Designing a nanobody against a Lactobacillaceae toxin

A phenylalanine on a helix marks this site on a Lactobacillaceae toxin, a surface it shares with leucines, lysines, polar side chains and a stretch of strand.

Target: MPHYQLTQQSRFKKHLKQLLQAGRFTQNDFEQVTNYLKTGDPLPEKYDDHVIKSRKPDRALFIKGSWLLIYRVEDLTVRLLDVGRHGDI

Starting nanobody: QLQLVESGGGLVQAGGSMRLSCAASGFSSGYEVGWHRQAPGKQRELVAKIFLGITDYDDSVKGRFTISRDNTKNTVYLQMNSLKVEDTAVYYCAAEDFFDDDDELYWGQGTQVTVSS

Folding the sequences together gives this model.
Amino acid sequence: MPHYQLTQQSRFKKHLKQLLQAGRFTQNDFEQVTNYLKTGDPLPEKYDDHVIKSRKPDRALFIKGSWLLIYRVEDLTVRLLDVGRHGDI
Amino acid sequence: QLQLVESGGGLVQAGGSMRLSCAASGFSSGYEVGWHRQAPGKQRELVAKIFLGITDYDDSVKGRFTISRDNTKNTVYLQMNSLKVEDTAVYYCAAEDFFDDDDELYWGQGTQVTVSS
Repeated sequence: MPHYQLTQQSRFKKHLKQLLQAGRFTQNDFEQVTNYLKTGDPLPEKYDDHVIKSRKPDRALFIKGSWLLIYRVEDLTVRLLDVGRHGDI
Repeated sequence: QLQLVESGGGLVQAGGSMRLSCAASGFSSGYEVGWHRQAPGKQRELVAKIFLGITDYDDSVKGRFTISRDNTKNTVYLQMNSLKVEDTAVYYCAAEDFFDDDDELYWGQGTQVTVSS
């Protein structure tokens, strides 16, 4: 049973569509990450999940390579804020 | 060619629960699937949608309704809890290809949900 509900911001949806269409990472790459976020299980170290010091309590992780997912946990919801290349977001 | 079949509607007392199902001949993971409803004398409105495990809900149903997807059965569910008389409507399943820029939606025939006090 998932512990968290995932929601999204409109900019996230737009950028996710663009990155998937461009093949920057796959739907499976993305779903592996979101499965951890939904269960609340500890993320493997390869994702380098961390708090963004200048944007507390926002967190970042790398889906694959340099492609970063920005998110925020609020109660039982994980809000997906943005996705993009490190340095651009 | 995507065909959608809703089921699970019927009569339920206020405070009760009901689960709607939307089965398709072939949901790929690239389809965004949603439930809409149309109450008598009102326009059809979005209730909930799901894509890649990301959900979005109309404010009137948040905390009471849950949309989920079972890719092994090509089926999307709407679990409706704490039902109110105001939830009475025909509920329609709709799907669109997330990556296609066409505004083409595939619709089911609808299933009636009636909530009695």

Every structure and binding outcome here comes from prediction, and none is measured. Residues are numbered sequentially along each chain, not by an antibody scheme. Each step mutates the template, meaning the best design so far.

1. Q: After G30N, is the nanobody predicted to bind more or less avidly? A: More avidly, it seems, and the variant becomes the template. In CDR1, the asparagine only grazes target Gln27, as the glycine does, while binder Thr55 loses a hydrogen bond to target Gln5. These contacts do not explain the gain.

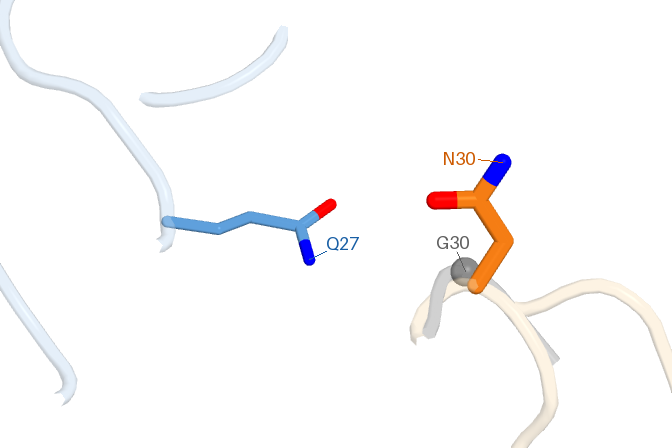
G30N beside target Gln27, with the old side chain gray, the new one orange and target residues blue. These views use one predicted model apiece and draw its polar contacts as dashes; the text follows the consensus of the predictions, so the two can differ.

2. Q: Would G53E disrupt binding? A: No, predicted binding looks undisturbed, and the template stays. Gly53 in CDR2 hardly reaches target Leu6 and Lys38, whereas glutamate rests against Lys38 and forms a salt bridge. The cost of taking those charges out of water may cancel the benefit.

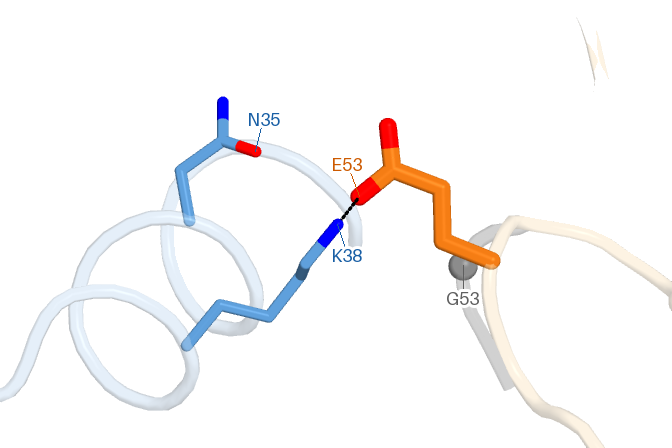
G53E with target Asn35 and Lys38.

3. Q: Can I order G53V, I54W and F99Q together without worrying about losing binding? A: No, predicted binding drops sharply, and the template stays. No reliable bound arrangement emerges. In the template, CDR2's Ile54 nestles against target Thr7, Gln8, Phe30 and Leu80, and CDR3's Phe99 against target Lys17, Leu20 and Gln21. Tryptophan may be too bulky, glutamine too polar or valine too restrictive for the loop, but their effects cannot be separated.

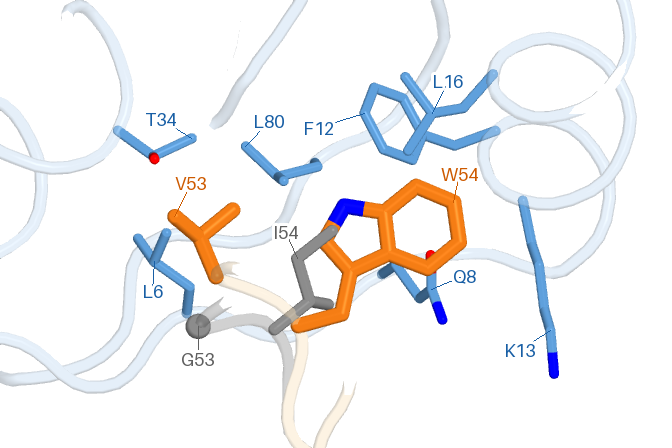
I54W and G53V laid onto the earlier design's pose, near target Leu6, Gln8, Phe12, Thr34 and Leu80.

4. Q: Claim: the G53N variant binds better than the template. Agree or disagree? A: Agree, it is predicted to bind better, and G53N is carried forward. Where glycine offers almost no contact, asparagine hydrogen-bonds to target Thr34, Asn35 and Lys38. Its short amide, both donor and acceptor, seems suited to this polar helix face. Binder Asn30 also gains a hydrogen bond to target Gln27.

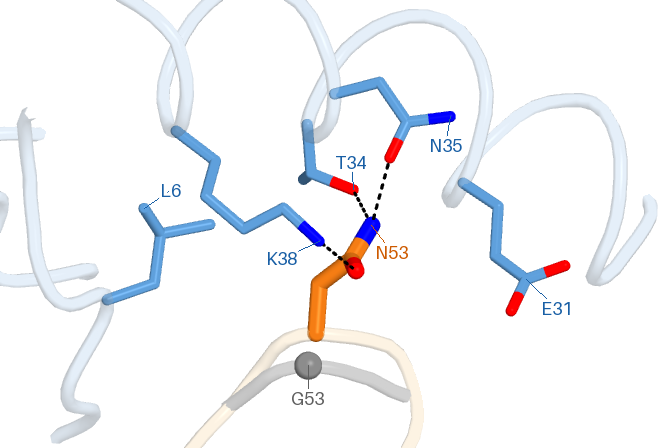
G53N with target Thr34, Asn35 and Lys38.

5. Q: Does the D101W variant still hold onto the target as well as before? A: No, its modelled hold is far weaker, so the template keeps Asp101. This CDR3 aspartate forms a salt bridge with target Lys17, and the variant cannot be placed with confidence. Lost charge, added bulk or both may be responsible.

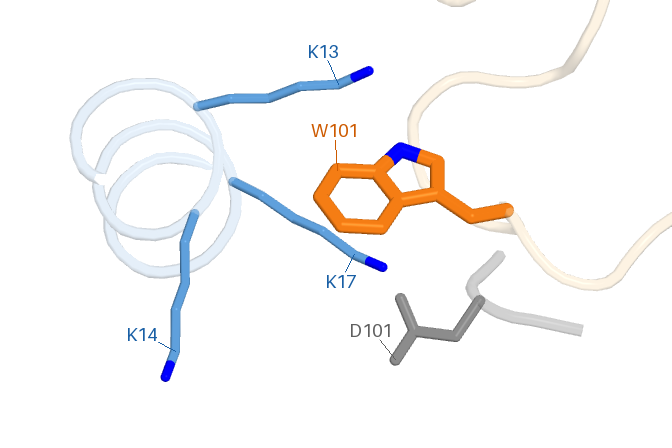
D101W with target Lys13, Lys14 and Lys17.

6. Q: If a variant with L52F, Y57R and D100N were made, would it lose grip? A: Yes, its predicted grip loosens greatly, and it is set aside. In CDR2, Phe52 adds target Leu16 and Leu20 to leucine's contacts with Gln27, Phe30 and Glu31, and Arg57 trades packing against target Gln5 for a hydrogen bond. CDR3's residue 100 loses a faint contact with target Lys17. Binder Asn30 and Asn53 lose hydrogen bonds to target Gln27 and Lys38 respectively, and binder Phe99 leaves Lys17. Those losses may outweigh the added packing, though no single mutation can be blamed.

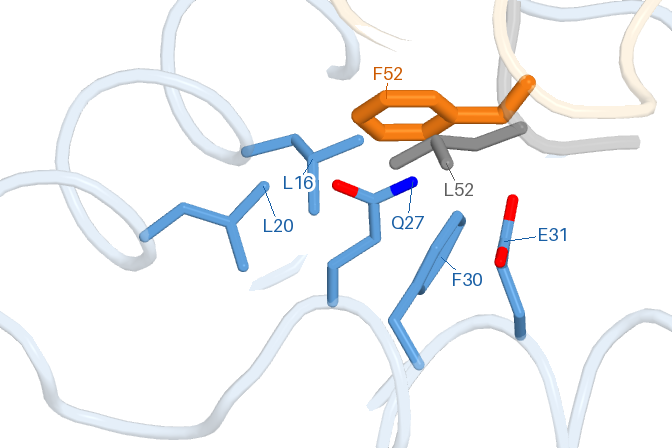
L52F with target Leu16, Leu20, Gln27, Phe30 and Glu31.

7. Q: After K49T, L52F and D101N, does the nanobody bind more or less avidly? A: Far less avidly, by prediction, so the template stands. No dependable complex appears. K49T removes a CDR2 positive charge near target Lys13, which might help alone, but D101N removes the charge that pairs with target Lys17. L52F again accompanies a large loss without being tested by itself.

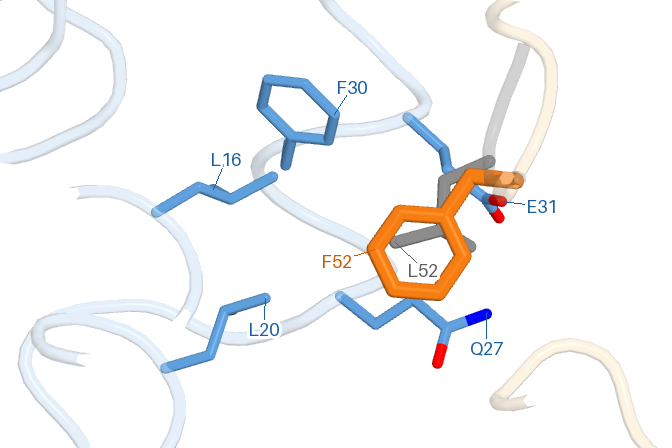
L52F among target Leu16, Leu20, Gln27, Phe30 and Glu31.

8. Q: Would N30S, F51W, L52S and E104D together disrupt binding? A: No, they enhance predicted binding, and all enter the template. In CDR2, Phe51 only brushes target Leu16, whereas tryptophan spreads across Leu16, Leu20, Gln27 and Phe30. Binder Ser52 gives up leucine's packing against Gln27 and Phe30 but stays against target Glu31 and hydrogen-bonds to it. Plausibly the large ring takes over the nonpolar patch while serine suits its charged rim. Binder residue 30 loses its hydrogen bond to Gln27, binder Ser29 now bonds to that glutamine through backbone, and CDR3's residue 104 remains out of steady contact. The credit belongs to the set.

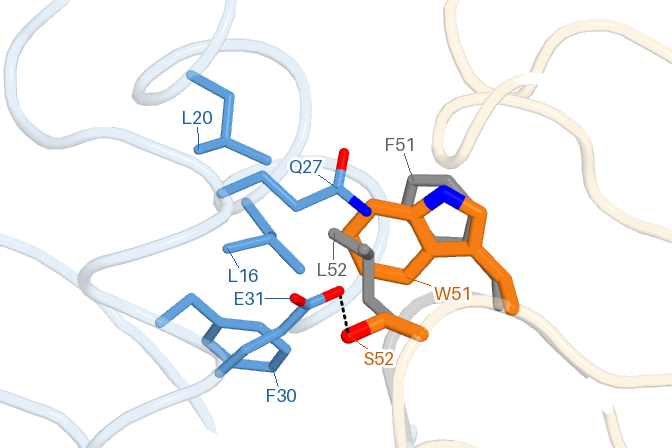
L52S and F51W with target Leu16, Leu20, Gln27, Phe30 and Glu31.

9. Q: Can I order D103G without risking binding? A: Yes, binding is expected to hold steady, and the template is unchanged. Neither aspartate nor glycine at this CDR3 position makes lasting contact with the target, which probably explains the tolerance.

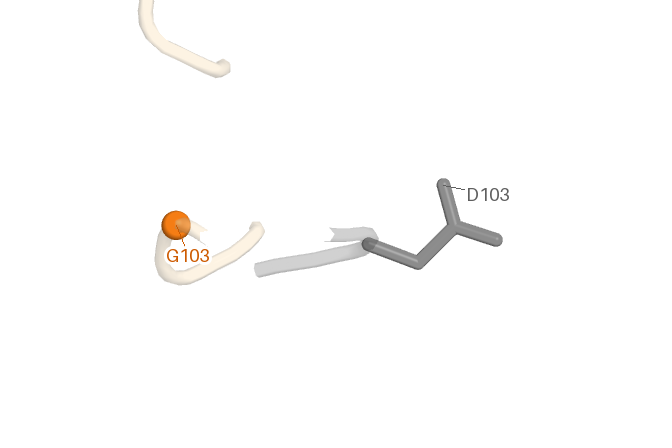
D103G, with the old binder laid onto the new pose and no target residue close enough to draw.

10. Q: Claim: N53H makes a better binder than the template. Agree or disagree? A: Disagree; it is predicted to bind far worse, and Asn53 stays. Histidine keeps the hydrogen bond to target Thr34 and the packing against Thr34 and Lys38, but merely leans on Asn35 instead of bonding to it. Binder Thr55 also exchanges a backbone hydrogen bond to target Gln5 for a bond to the Leu6 backbone. The ring may fit poorly and nudge the loop.

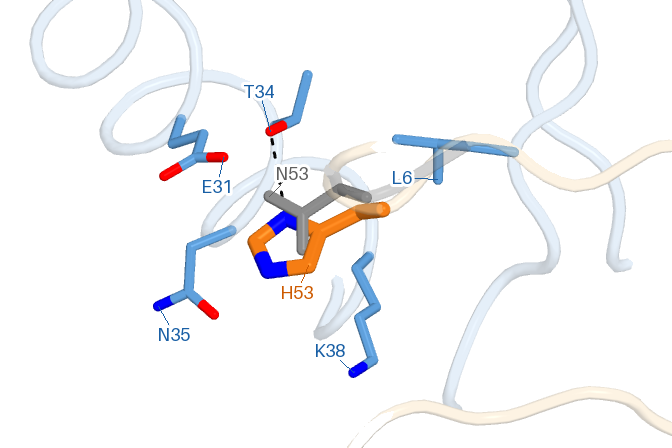
N53H with target Thr34, Asn35 and Lys38.

11. Q: Does the N53Q variant hold on as well as before? A: No, it is predicted to hold on less well, and it is dropped. Glutamine lies against target Lys38 but loses the hydrogen bonds to Thr34 and Asn35, while binder Ile54, Thr55 and Tyr57 rearrange their contacts with target Gln5 and Leu6. An extra methylene apparently carries the same amide past its partners.

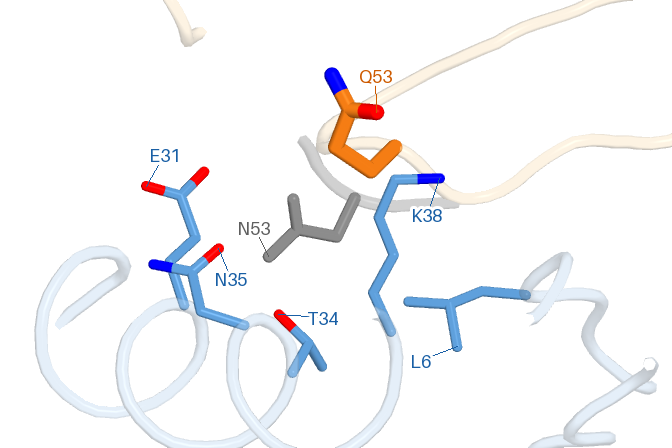
N53Q with target Leu6, Thr34, Asn35 and Lys38.

12. Q: If the F98N variant were made, would it lose grip? A: Yes, its computed grip loosens markedly, so the template keeps Phe98. This CDR3 ring lies against target Lys13 and Lys17. Asparagine retains the backbone hydrogen bond to Lys17 but loses the packing, suggesting that the lysines' long hydrocarbon stems favor a broad nonpolar partner.

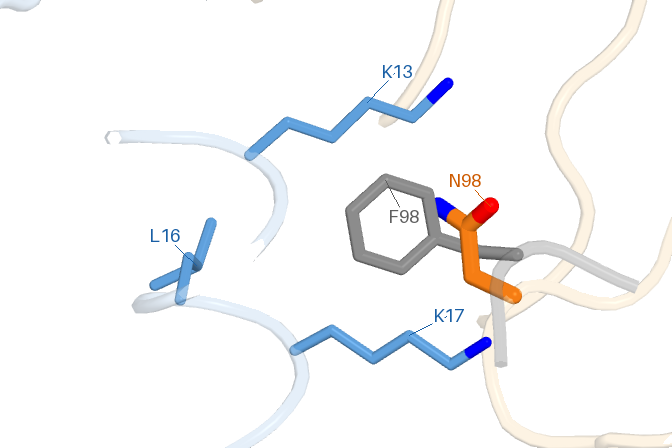
F98N with target Lys13, Leu16 and Lys17.

13. Q: After T55M, is binding more or less avid? A: Less avid, the prediction suggests, and Thr55 stays. This CDR2 threonine hydrogen-bonds to target Gln5 through both side chain and backbone, and pairs backbone to backbone with target Leu6. Methionine keeps only that pairing. Threonine's hydroxyl and its preference for extended backbone probably suit the target's strand.

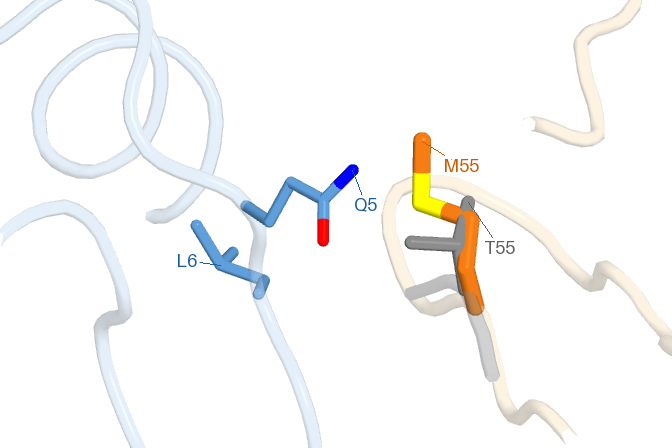
T55M with target Gln5 and Leu6.

14. Q: Would W51T, I54L and Y57S together disrupt binding? A: Yes, predicted binding is badly disrupted, and none is kept. The variant finds no convincing placement. These CDR2 mutations remove the ring covering target Leu16, Leu20, Gln27 and Phe30, reshape the side chain beside target Thr7, Gln8, Phe30 and Leu80, and remove the ring against target Gln5. Lost packing is a likely cause, with each mutation's share unknown.

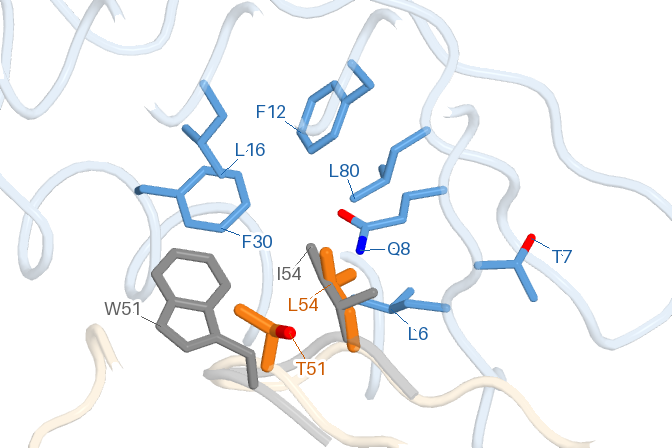
I54L and W51T with target Thr7, Gln8, Leu16, Phe30 and Leu80.

15. Q: Can I order D100Y without worrying about binding? A: Yes, predicted binding holds steady, though the template keeps Asp100. Neither residue touches the target consistently, so this CDR3 position seems to have room for a ring but nothing to gain from one.

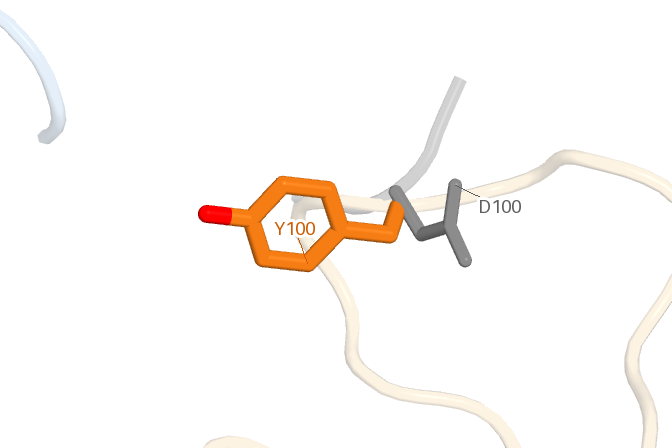
D100Y, with no target residue close enough to draw.

16. Q: Claim: the W51L variant binds better than the template. Agree or disagree? A: Disagree; its predicted binding is far worse, and Trp51 stays. Tryptophan spans target Leu16, Leu20, Gln27 and Phe30, while the leucine variant yields no trustworthy complex. This lone mutation suggests that being hydrophobic is not enough here, and that the indole's breadth matters.

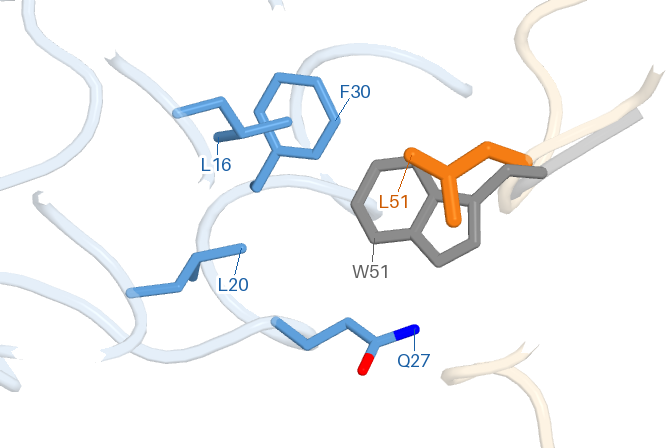
W51L with target Leu16, Leu20, Gln27 and Phe30.

17. Q: With V33I, E96I and L105Y, does the nanobody still hold on as well? A: Yes, and even better by prediction, making this the template. Position 33 in CDR1 and positions 96 and 105 in CDR3 make no steady target contact before or after, so the effect is presumably indirect, perhaps through loop shape. Target Lys13 gains a backbone hydrogen bond from binder Phe98 and packing from Phe99, and loses both the nearby like charge of binder Lys49 and its salt bridge with binder Glu32. Binder Ser29 adds a hydrogen bond to target Gln27, while binder Trp51 leaves target Leu20. No one mutation can be credited.

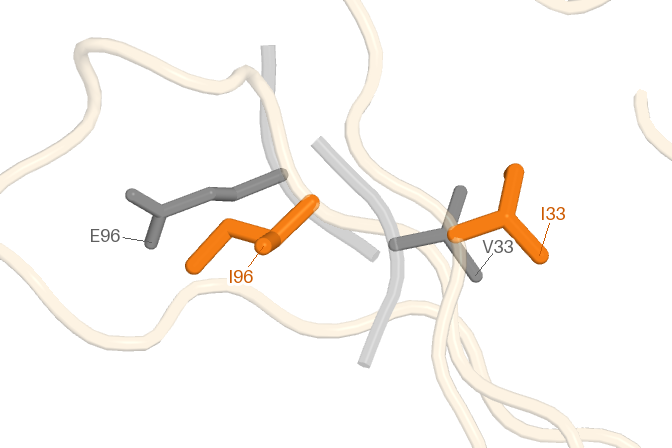
V33I and E96I, with no target residue close enough to draw.

18. Q: If the F98E variant were made, would it lose grip? A: Yes, its grip is expected to loosen greatly, and Phe98 stays. Glutamate only skims target Lys13 and Lys17, forming no salt bridge and losing phenylalanine's packing and backbone hydrogen bond with Lys13. Binder Phe99 also loses contact with that lysine. As with asparagine, the missing ring seems to matter, and an opposite charge does not replace it.

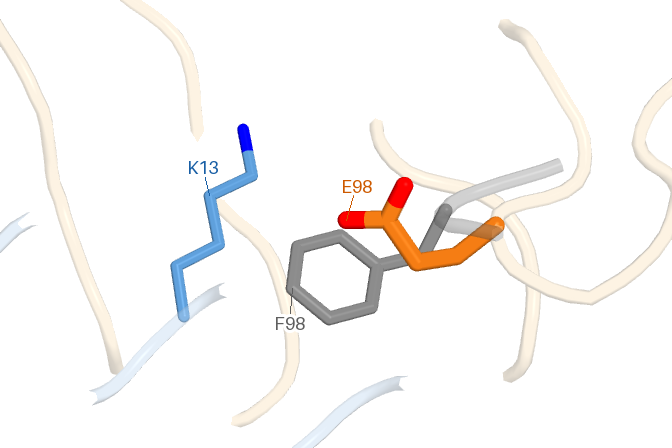
F98E beside target Lys13, with the old binder laid onto the new pose.

19. Q: After S30N, S52H and N53L, does the nanobody bind more or less avidly? A: Much less avidly, as modelled, so the template stands. Binder residue 30 still only grazes target Gln27. Binder His52 hydrogen-bonds to target Thr34 instead of Glu31, and binder Leu53 touches target Asn35 and Lys38 but cannot make asparagine's hydrogen bonds. Binder Lys49 returns near target Lys13, as does the salt bridge from binder Glu32. Losing Asn53 is a plausible cause, given the earlier single mutations, but is not isolated here.

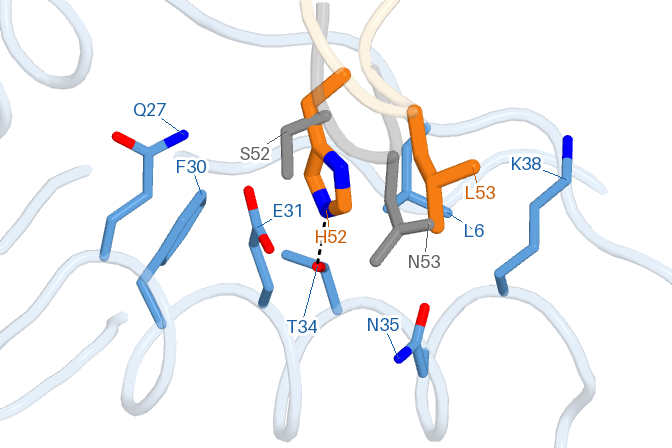
N53L and S52H with target Glu31, Thr34, Asn35 and Lys38.

The best design is the template from step 17, which has a confidently modelled interface and is predicted to bind far better than the start. It carries G30S, V33I, F51W, L52S, G53N, E96I, E104D and L105Y.

Final nanobody: QLQLVESGGGLVQAGGSMRLSCAASGFSSSYEIGWHRQAPGKQRELVAKIWSNITDYDDSVKGRFTISRDNTKNTVYLQMNSLKVEDTAVYYCAAIDFFDDDDDYYWGQGTQVTVSS

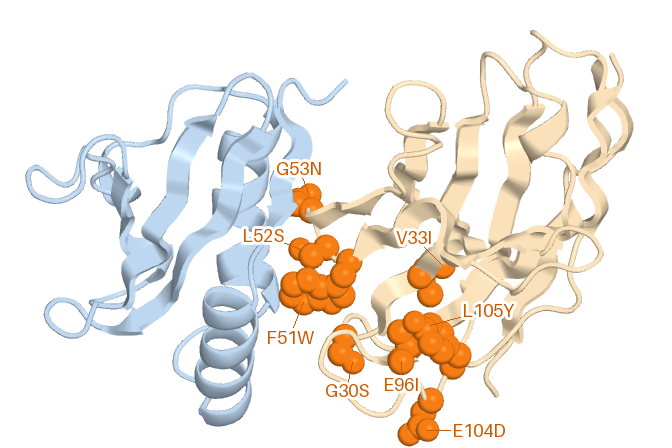
The final complex, with the target pale blue, the binder pale orange and side chains that differ from the start as orange spheres.

The predictions favor an interface built largely on CDR2. They prefer a broad tryptophan at binder position 51 over target Leu16 and Phe30, a short asparagine at 53 bonding to target Thr34, Asn35 and Lys38, and threonine at 55 along target Gln5 and Leu6. Binder Ser52 bonds to target Glu31, binder Ile54 sits among target Phe12, Phe30 and Leu80, and binder Tyr57 rests on target Gln5, although these positions are only ever mutated in combinations. In CDR1, Ser29 adds hydrogen bonding to target Gln27.

In CDR3, the predictions favor aromatic rings against the helix bearing target Lys13 and Lys17, with direct evidence for Phe98 and less certain support for Phe99. Binder Asp101 is prudent to keep, though its salt bridge is not among the final contacts. Binder positions 100 and 103 tolerate the mutations tried, and changes outside the contact surface can help as a group. The predictions argue against shrinking binder Trp51, enlarging Asn53, swapping Thr55 for methionine, making residue 98 polar or acidic, and putting tryptophan at 101.